# Substitutions in a nanobody against a DUF4258 protein

The target is a bacterial DUF4258 domain-containing protein.

Target sequence: MAKIGWIEKIRHGFEADSVLYTRHAKIEMETEEFGRIFDNEVYEAVCKGEVIEEYPDDRPYPSVLILGMTTIARPLHIVCAYNADEDMAIVITVYQPDPELWIDFKRRKRS

Starting nanobody, numbered sequentially along the chain: DVQLQASGGGSVQAGGSLRLSCVASQNILDFWYVGWYRQVPGSQRERVALIGDTKIKYAGSVEGRFTISRDNAKNSIYLQMNNLKPEDSAVYYCRAVDYSDYWGQGTQVTVSS

In silico complex, binder last:
Amino acid sequence: MAKIGWIEKIRHGFEADSVLYTRHAKIEMETEEFGRIFDNEVYEAVCKGEVIEEYPDDRPYPSVLILGMTTIARPLHIVCAYNADEDMAIVITVYQPDPELWIDFKRRKRS
Amino acid sequence: DVQLQASGGGSVQAGGSLRLSCVASQNILDFWYVGWYRQVPGSQRERVALIGDTKIKYAGSVEGRFTISRDNAKNSIYLQMNNLKPEDSAVYYCRAVDYSDYWGQGTQVTVSS
Repeated sequence: MAKIGWIEKIRHGFEADSVLYTRHAKIEMETEEFGRIFDNEVYEAVCKGEVIEEYPDDRPYPSVLILGMTTIARPLHIVCAYNADEDMAIVITVYQPDPELWIDFKRRKRS
Repeated sequence: DVQLQASGGGSVQAGGSLRLSCVASQNILDFWYVGWYRQVPGSQRERVALIGDTKIKYAGSVEGRFTISRDNAKNSIYLQMNNLKPEDSAVYYCRAVDYSDYWGQGTQVTVSS
């Protein structure tokens, strides 16, 4: 079962402008195959998105995979951790899910 | 296998300045963020400053006096400490964070009144 509390903490981070984007995430956003992803799109997707995978063993912070839609119905996948000590969300990975790899943007296709 | 080596500590009179350095064994841009922490005996380590690509944070007690920076070509992180006060005396540690948590050896800062 997903731990729903993480999404609310991550959303609070975004609302408070307490978000750190990793260099990897910014590069992915700039080079996204389906079109550049902007910071406001990540915000939109996180605010209304849902956790579709959890990575509880990630250290030093557990992380989650969020599926969210932008206001123009663009699907985004966002891997995000939460640093409770700093009350800060960390955006680790951002991309638009490839329908060749994902069913309904939520389930990985088997390979 | 990440190694962080802090240096630059020492003794200084109140009002003085010091610059701490920390050299990482790998490209510091690969970390989510890096930072400086300090610890007085009997207390928990506290965050002094952190820096990532899109965020810098300072402890309120040092804001305006301390500046964190990095030199990516040298895999180095710096803390410029100005207008030092006796309460800044502590062991200072550099830290790097990605999927793991790495700490350097401390460097002692002693500020005399």

All structures here are predicted, and every binding outcome is computed from their interfaces rather than measured.

## Round 1: Gly52→Asn

The binder's Gly52, in CDR2, only grazes target Leu20. One would expect the Asn variant to bind more tightly than the starting design, and it becomes the parent.

Asn52 rests against target Leu20 and hydrogen-bonds to the backbone of target Tyr21. These additions probably outweigh the lost packing between binder Asp53 and target Arg23.

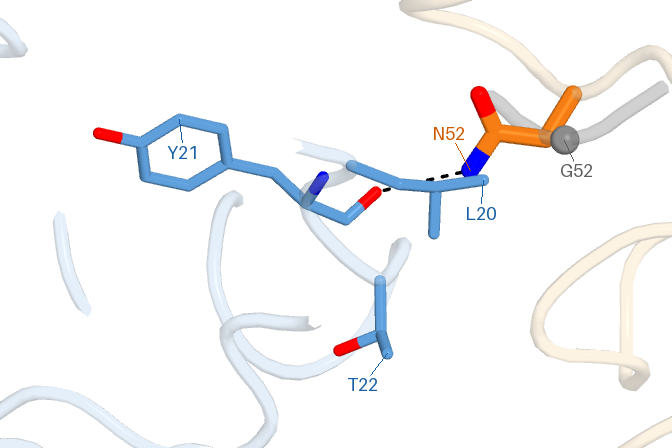
Gly52→Asn beside target Leu20, Tyr21 and Thr22, with the old side chain gray, the new one orange and target residues blue. In every panel, a dashed line is a polar contact in that particular model; the text goes by what most predictions agree on, which may be fewer bonds.

## Round 2: Asp98→Glu

Asp98, in CDR3, lies at the fringe of target Arg59 and Pro60. According to the prediction, the Glu variant binds worse than the parent, so Asp stays.

The longer acid remains just as peripheral, and binder Asp53 even gains a salt bridge to target Arg23. The contacts do not explain the decline.

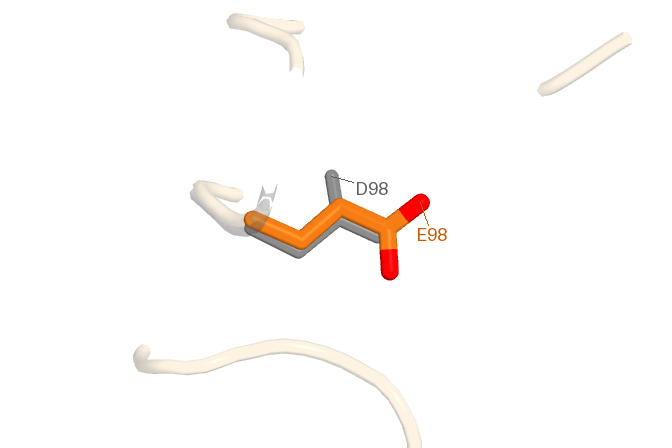
Asp98→Glu, with no target residue near enough to be drawn.

## Round 3: Lys55→Gln

Lys55, in CDR2, hydrogen-bonds to the backbone of target Asp17 and leans on target Leu20. With Gln here, predicted binding is diminished, and Lys is retained.

Gln bonds instead to the backbone of target Val19 and Tyr21. Binder Tyr37 gains a hydrogen bond to target Glu86, but binder Tyr33 loses one to target Tyr61, and packing at binder Leu29 and Asn52 slips. The shorter, neutral side chain may shift the fit unfavorably.

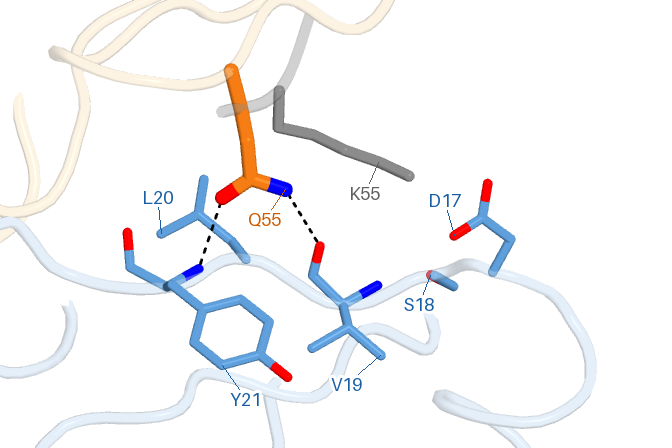
Lys55→Gln beside target residues Asp17 through Tyr21.

## Round 4: Leu50→Ala, Asn52→Phe, Tyr99→Trp, Ser100→Pro

In CDR2, Leu50 meets target Glu86, while Asn52 holds target Leu20 and Tyr21. In CDR3, Tyr99 and Ser100 skim target Arg59 and Pro60. This combination likely disfavors complex formation strongly and is discarded.

No reliable binding arrangement emerges. Phe cannot make the side-chain hydrogen bond of Asn, and Pro may distort CDR3, but neither can be singled out.

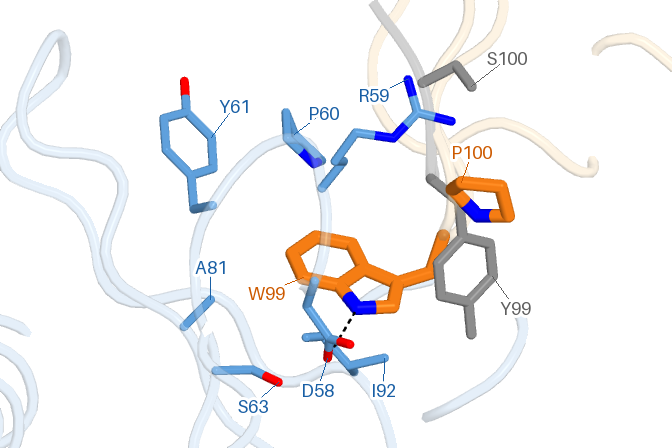
Tyr99→Trp and Ser100→Pro near target Asp58, Arg59, Pro60, Tyr61 and Ile92.

## Round 5: Leu29→Glu, Asn52→Gly, Asp98→Asn, Tyr99→Gly

Leu29, in CDR1, lies against target Arg23. Asn52 contacts target Leu20 and Tyr21, while Asp98 and Tyr99 border target Arg59 and Pro60. One would expect this variant to bind far more weakly, so the parent stands.

Glu29 forms a salt bridge with target Arg23, but the hydrogen bond from position 52 disappears, as does one from binder Arg95 to target Tyr61. Replacing Tyr99 with flexible Gly might also loosen CDR3.

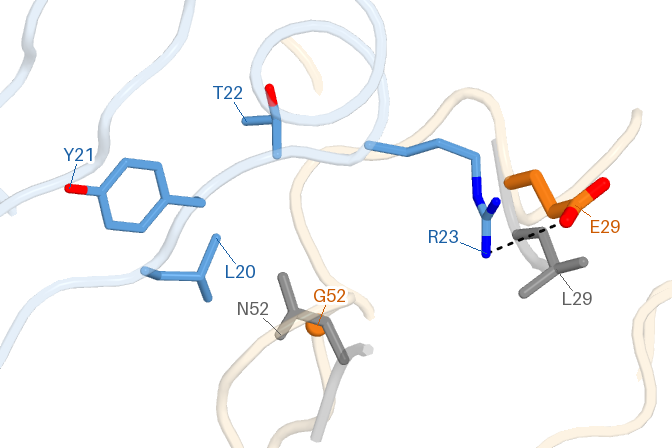
Asn52→Gly and Leu29→Glu beside target Leu20, Tyr21, Thr22 and Arg23.

## Round 6: Tyr33→Arg

Tyr33, in CDR1, sits against target Leu20 and Met88 and hydrogen-bonds to target Tyr61 and Asn83. The prediction has the Arg variant binding far worse than the parent, and it is dropped.

The complex cannot be modelled with confidence. A flexible, charged side chain is probably a poor replacement for a flat ring in this largely hydrophobic patch.

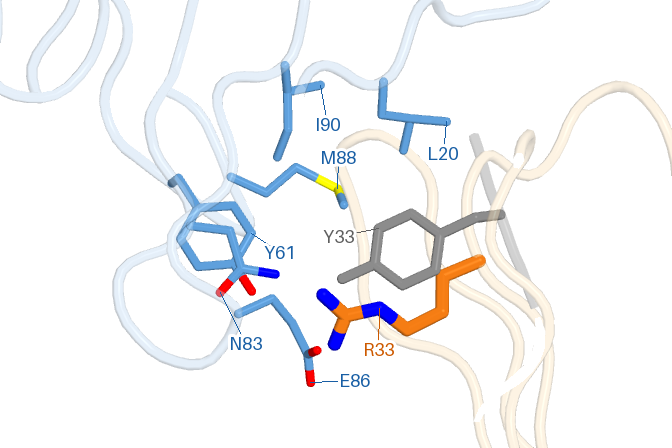
Tyr33→Arg among target Leu20, Tyr61, Asn83, Met88 and Ile90.

## Round 7: Trp32→Ile, Asn52→Ser

Trp32, in CDR1, spans target Thr22, Pro60, Ile90 and Ile92, and Asn52 bonds to the backbone of target Tyr21. With both replaced, predicted binding is greatly diminished, and neither substitution is kept.

The binder's placement becomes uncertain. Ile is hydrophobic but may be too small to cover the surface that the indole does, although Ser52 could also contribute.

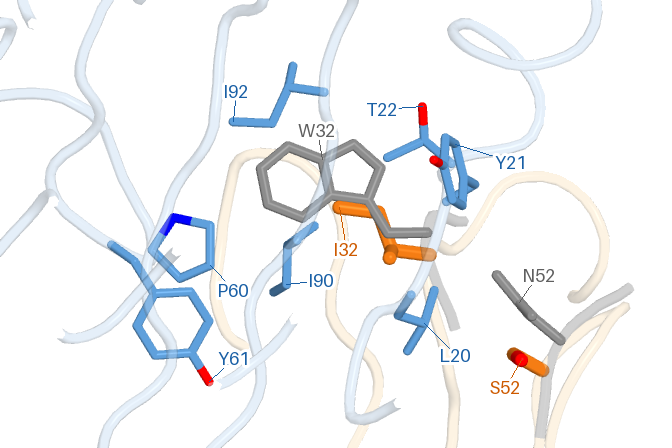
Trp32→Ile and Asn52→Ser near target Leu20, Tyr21, Thr22, Pro60, Ile90 and Ile92.

## Round 8: Leu29→Gly, Leu50→Val, Asp53→Gly, Ser100→Thr

Leu29 contacts target Arg23, which Asp53 only brushes. Leu50 meets target Glu86, and Ser100 skirts target Arg59 and Pro60. The set likely disfavors complex formation by a wide margin, leaving the parent in place.

There is no dependable structure to inspect. Removing both side chains facing target Arg23 while shortening position 50 plausibly sacrifices too much contact.

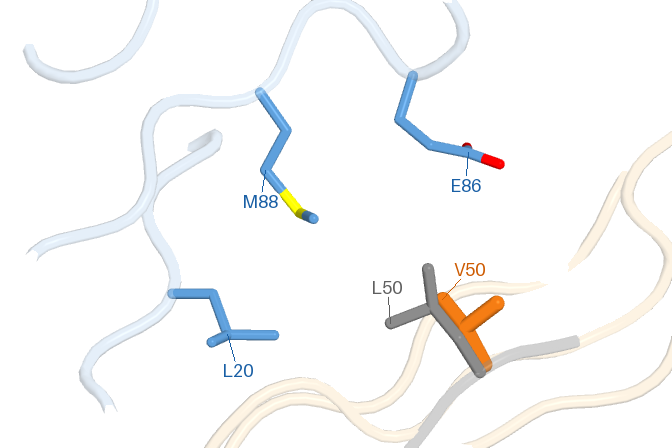
Leu50→Val near target Leu20, Glu86 and Met88, with the variant overlaid on the parent's pose.

## Round 9: Ile28→Val, Leu29→Glu, Asp53→Glu, Ser100→Gly

Ile28, in CDR1, has no consistent target contact. Leu29 and, marginally, Asp53 meet target Arg23, while Ser100 remains peripheral. One would expect this variant to bind more tightly, and it becomes the parent.

Glu29 and Glu53 both lie against target Arg23 and form salt bridges with it. Binder Asp101 picks up target Pro60 as binder Trp32 leaves it. Charge complementarity is an attractive explanation, but no substitution is isolated, and Glu29 also appeared in the unfavorable round 5.

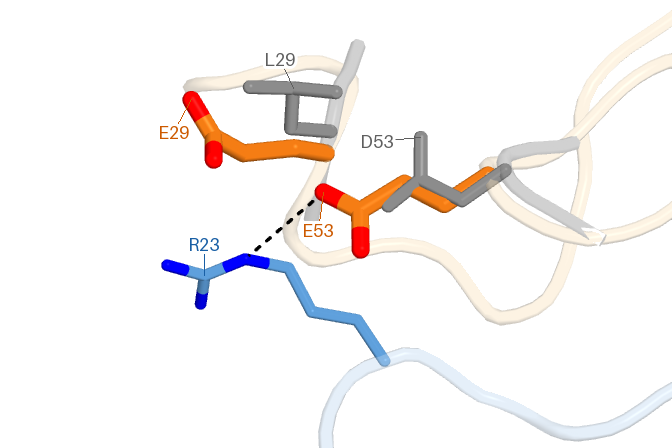
Leu29→Glu and Asp53→Glu beside target Arg23.

## Round 10: Lys55→Gln

In this parent, Lys55 bonds to the backbone of target Asp17 and contacts target Leu20 and Met88. According to the prediction, the Gln variant binds far worse, so Lys stays.

Gln again switches to the backbone of target Val19 and Tyr21, and binder Tyr33 again loses its bond to target Tyr61. The same result in two backgrounds suggests that the reach or charge of Lys matters more than the new hydrogen bonds.

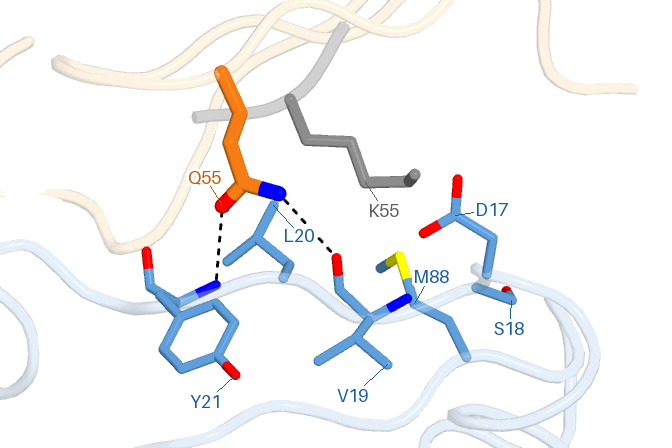
Lys55→Gln near target Asp17, Val19, Leu20, Tyr21 and Met88.

## Round 11: Tyr33→Phe, Asn52→Gly

Both old residues contact target Leu20. Tyr33 also hydrogen-bonds to target Tyr61 and Asn83, and Asn52 to the backbone of target Tyr21. With this pair, predicted binding is enhanced, and both substitutions are carried forward.

Those hydrogen bonds vanish, but Phe33 nestles among target Leu20, Tyr61 and Ile90. Binder Glu53 gains packing with target Thr22, and binder Thr54 with target Tyr21. A closer fit may repay the lost bonds. Since Asn beat Gly in round 1, either the preference at 52 depends on its neighbors or Phe33 more than covers the cost.

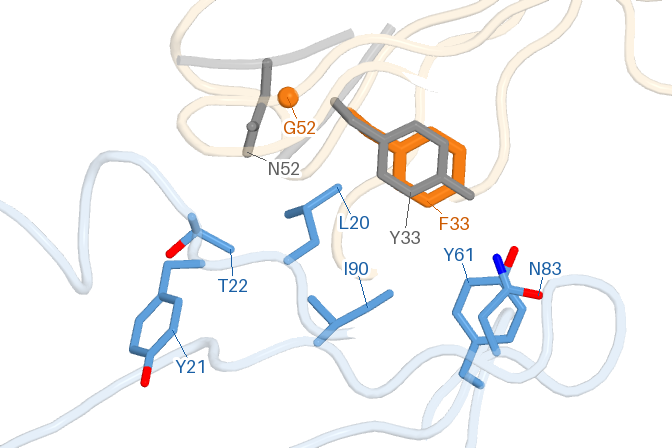
Tyr33→Phe and Asn52→Gly near target Leu20, Tyr21, Tyr61, Asn83 and Ile90.

## Round 12: Phe33→Ile, Gly52→Ser, Glu53→Ala, Asp98→Tyr

Phe33 occupies the patch of target Leu20, Tyr61 and Ile90, and Glu53 rests on target Thr22 and Arg23. Gly52 and Asp98 make only glancing contacts. These substitutions likely disfavor complex formation heavily and are set aside.

No trustworthy complex is predicted. Losing the ring at 33 together with the acid at 53 is a plausible cause.

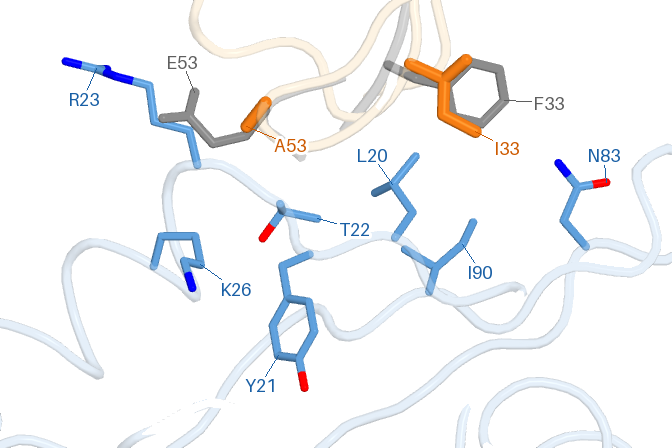
Phe33→Ile and Glu53→Ala near target Leu20, Thr22, Arg23 and Ile90.

## Round 13: Glu29→Gln, Gly52→Leu, Glu53→Gln, Lys57→His

Glu29 and Glu53 engage target Arg23, and Gly52 grazes target Leu20. Lys57, in CDR2, forms a salt bridge and a backbone hydrogen bond with target Glu86. One would expect much weaker binding from this variant, which is not kept.

Its position on the target is unresolved. Charge pairing is probably lost at both target Arg23 and Glu86, and Leu52 may add crowding.

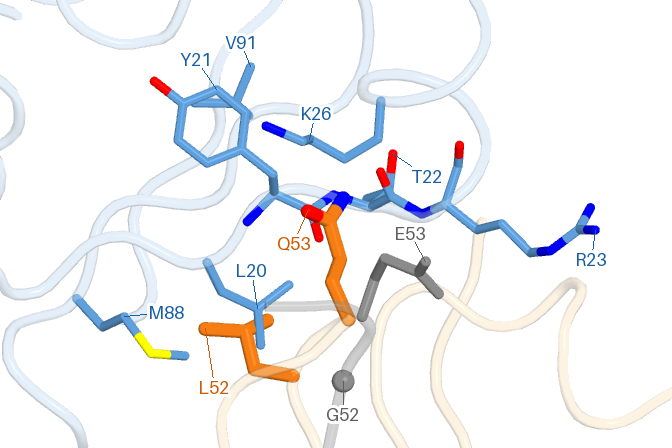
Glu53→Gln and Gly52→Leu near target Leu20, Tyr21, Thr22 and Arg23, with the variant overlaid on the parent's pose.

## Round 14: Thr54→Val

Thr54, in CDR2, hydrogen-bonds to the backbone of target Tyr21 and fits against that residue and target Lys26. According to the prediction, the Val variant binds worse, so Thr remains.

Val keeps only a faint contact with target Lys26. Because it has nearly the shape of Thr but no hydroxyl, the missing hydrogen bond is the likely reason.

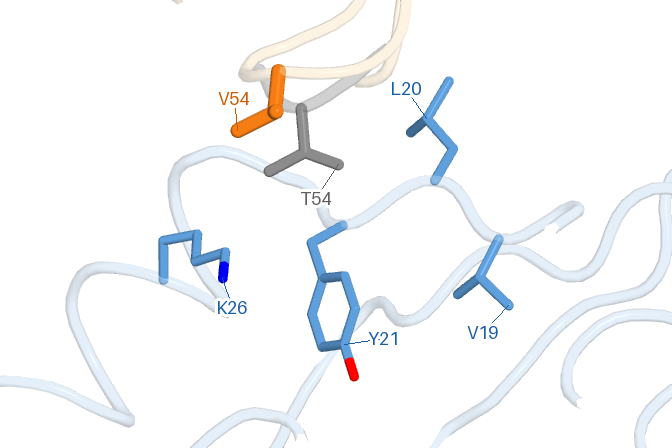
Thr54→Val beside target Val19, Leu20, Tyr21 and Lys26.

## Round 15: Phe33→Gln, Asp101→Arg

Phe33 contacts target Leu20, Tyr61 and Ile90, while Asp101, in CDR3, lies against target Pro60. With this pair, predicted binding is sharply diminished, and the parent is unchanged.

The docking is again uncertain. Polar Gln probably suits the hydrophobic patch poorly, but the charge reversal at 101 may share responsibility.

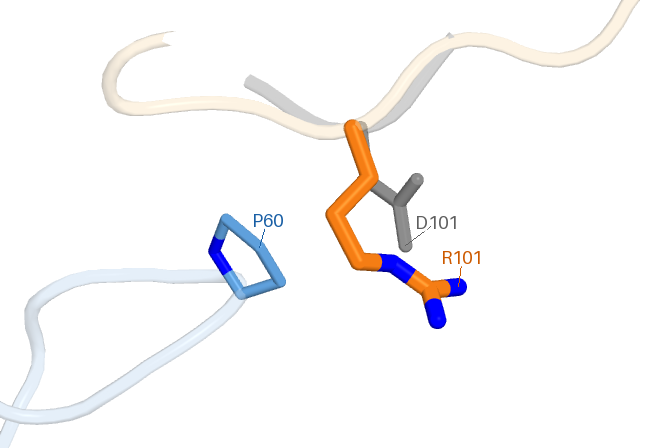
Asp101→Arg beside target Pro60, with the variant overlaid on the parent's pose.

## Round 16: Leu50→Phe, Thr54→Ser, Lys57→Arg, Gly100→Arg

Leu50 and Lys57 engage target Glu86, Thr54 meets target Tyr21 and Lys26, and Gly100 borders target Arg59 and Pro60. Together the substitutions likely disfavor complex formation, and they are left behind.

Phe50 adds contacts with target Leu20 and Met88, and Arg57 keeps its salt bridge while bonding to target Ser18. Ser54 preserves the backbone bond but loses target Lys26, and binder Phe33 loses target Ile90. These packing losses may outweigh the additions.

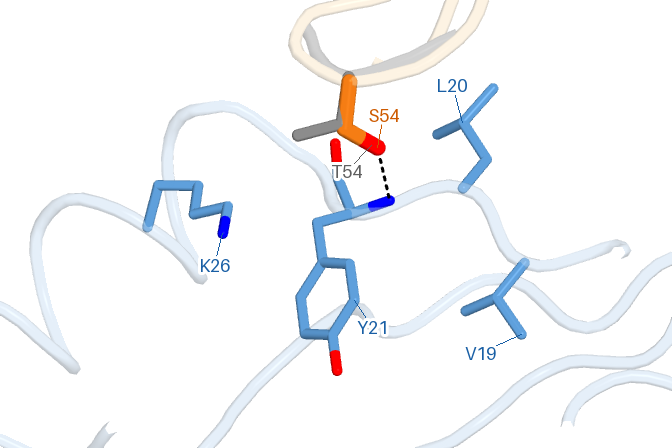
Thr54→Ser beside target Val19, Leu20, Tyr21 and Lys26.

## Round 17: Glu53→Asp, Thr54→Arg

Glu53 rests on target Thr22 and Arg23, next to the bond from Thr54 to the backbone of target Tyr21. One would expect this variant to bind far more weakly, and the parent is retained.

The shorter Asp53 makes only slight contacts. Arg54 reaches target Asp39 for a salt bridge, but gives up the backbone bond and brings positive charge close to target Lys26. Lost anchoring and repulsion probably both contribute.

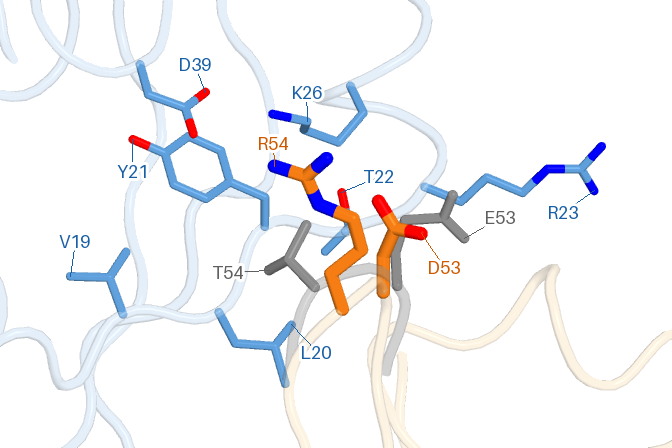
Glu53→Asp and Thr54→Arg near target Tyr21, Thr22, Arg23, Lys26 and Asp39.

## The final design

The best design comes from round 11. It differs from the start by Ile28→Val, Leu29→Glu, Tyr33→Phe, Asp53→Glu and Ser100→Gly, with position 52 back at Gly. Its interface is modelled confidently, and it is predicted to bind far better than the starting nanobody.

Final sequence: DVQLQASGGGSVQAGGSLRLSCVASQNVEDFWFVGWYRQVPGSQRERVALIGETKIKYAGSVEGRFTISRDNAKNSIYLQMNNLKPEDSAVYYCRAVDYGDYWGQGTQVTVSS

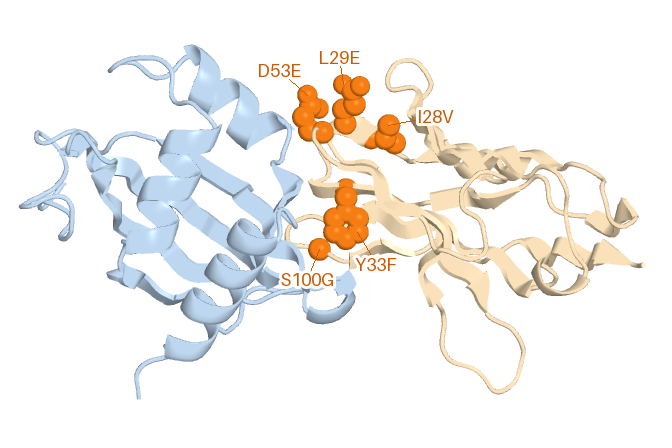
The final complex, with the target pale blue, the binder pale orange and side chains that differ from the start as orange spheres.

## What this target wants from a binder

The predictions favor aromatic rings in CDR1: Trp32 over target Thr22, Ile90 and Ile92, and Phe33 against target Leu20, Tyr61 and Ile90. Every variant lacking either ring fares far worse, though only Tyr33→Arg tests this alone.

Around them, the favored design places Glu29 and Glu53 by target Arg23, and Arg47, Leu50 and Lys57 by target Glu86; these assignments rest on contacts and combined substitutions. Single substitutions give firmer support to the hydroxyl of Thr54, bonded to the backbone of target Tyr21, and to the long, charged Lys55, reaching the backbone of target Asp17. Position 52 accommodates Gly or Asn, while CDR3 adds contacts with target Asp58 and Pro60.

The predictions argue against a charged residue such as Arg at 33, Gln at 55, Glu at 98 and loss of the hydroxyl at 54. They also suggest avoiding positive charge beside target Lys26 and keeping the charged partners of target Arg23 and Glu86.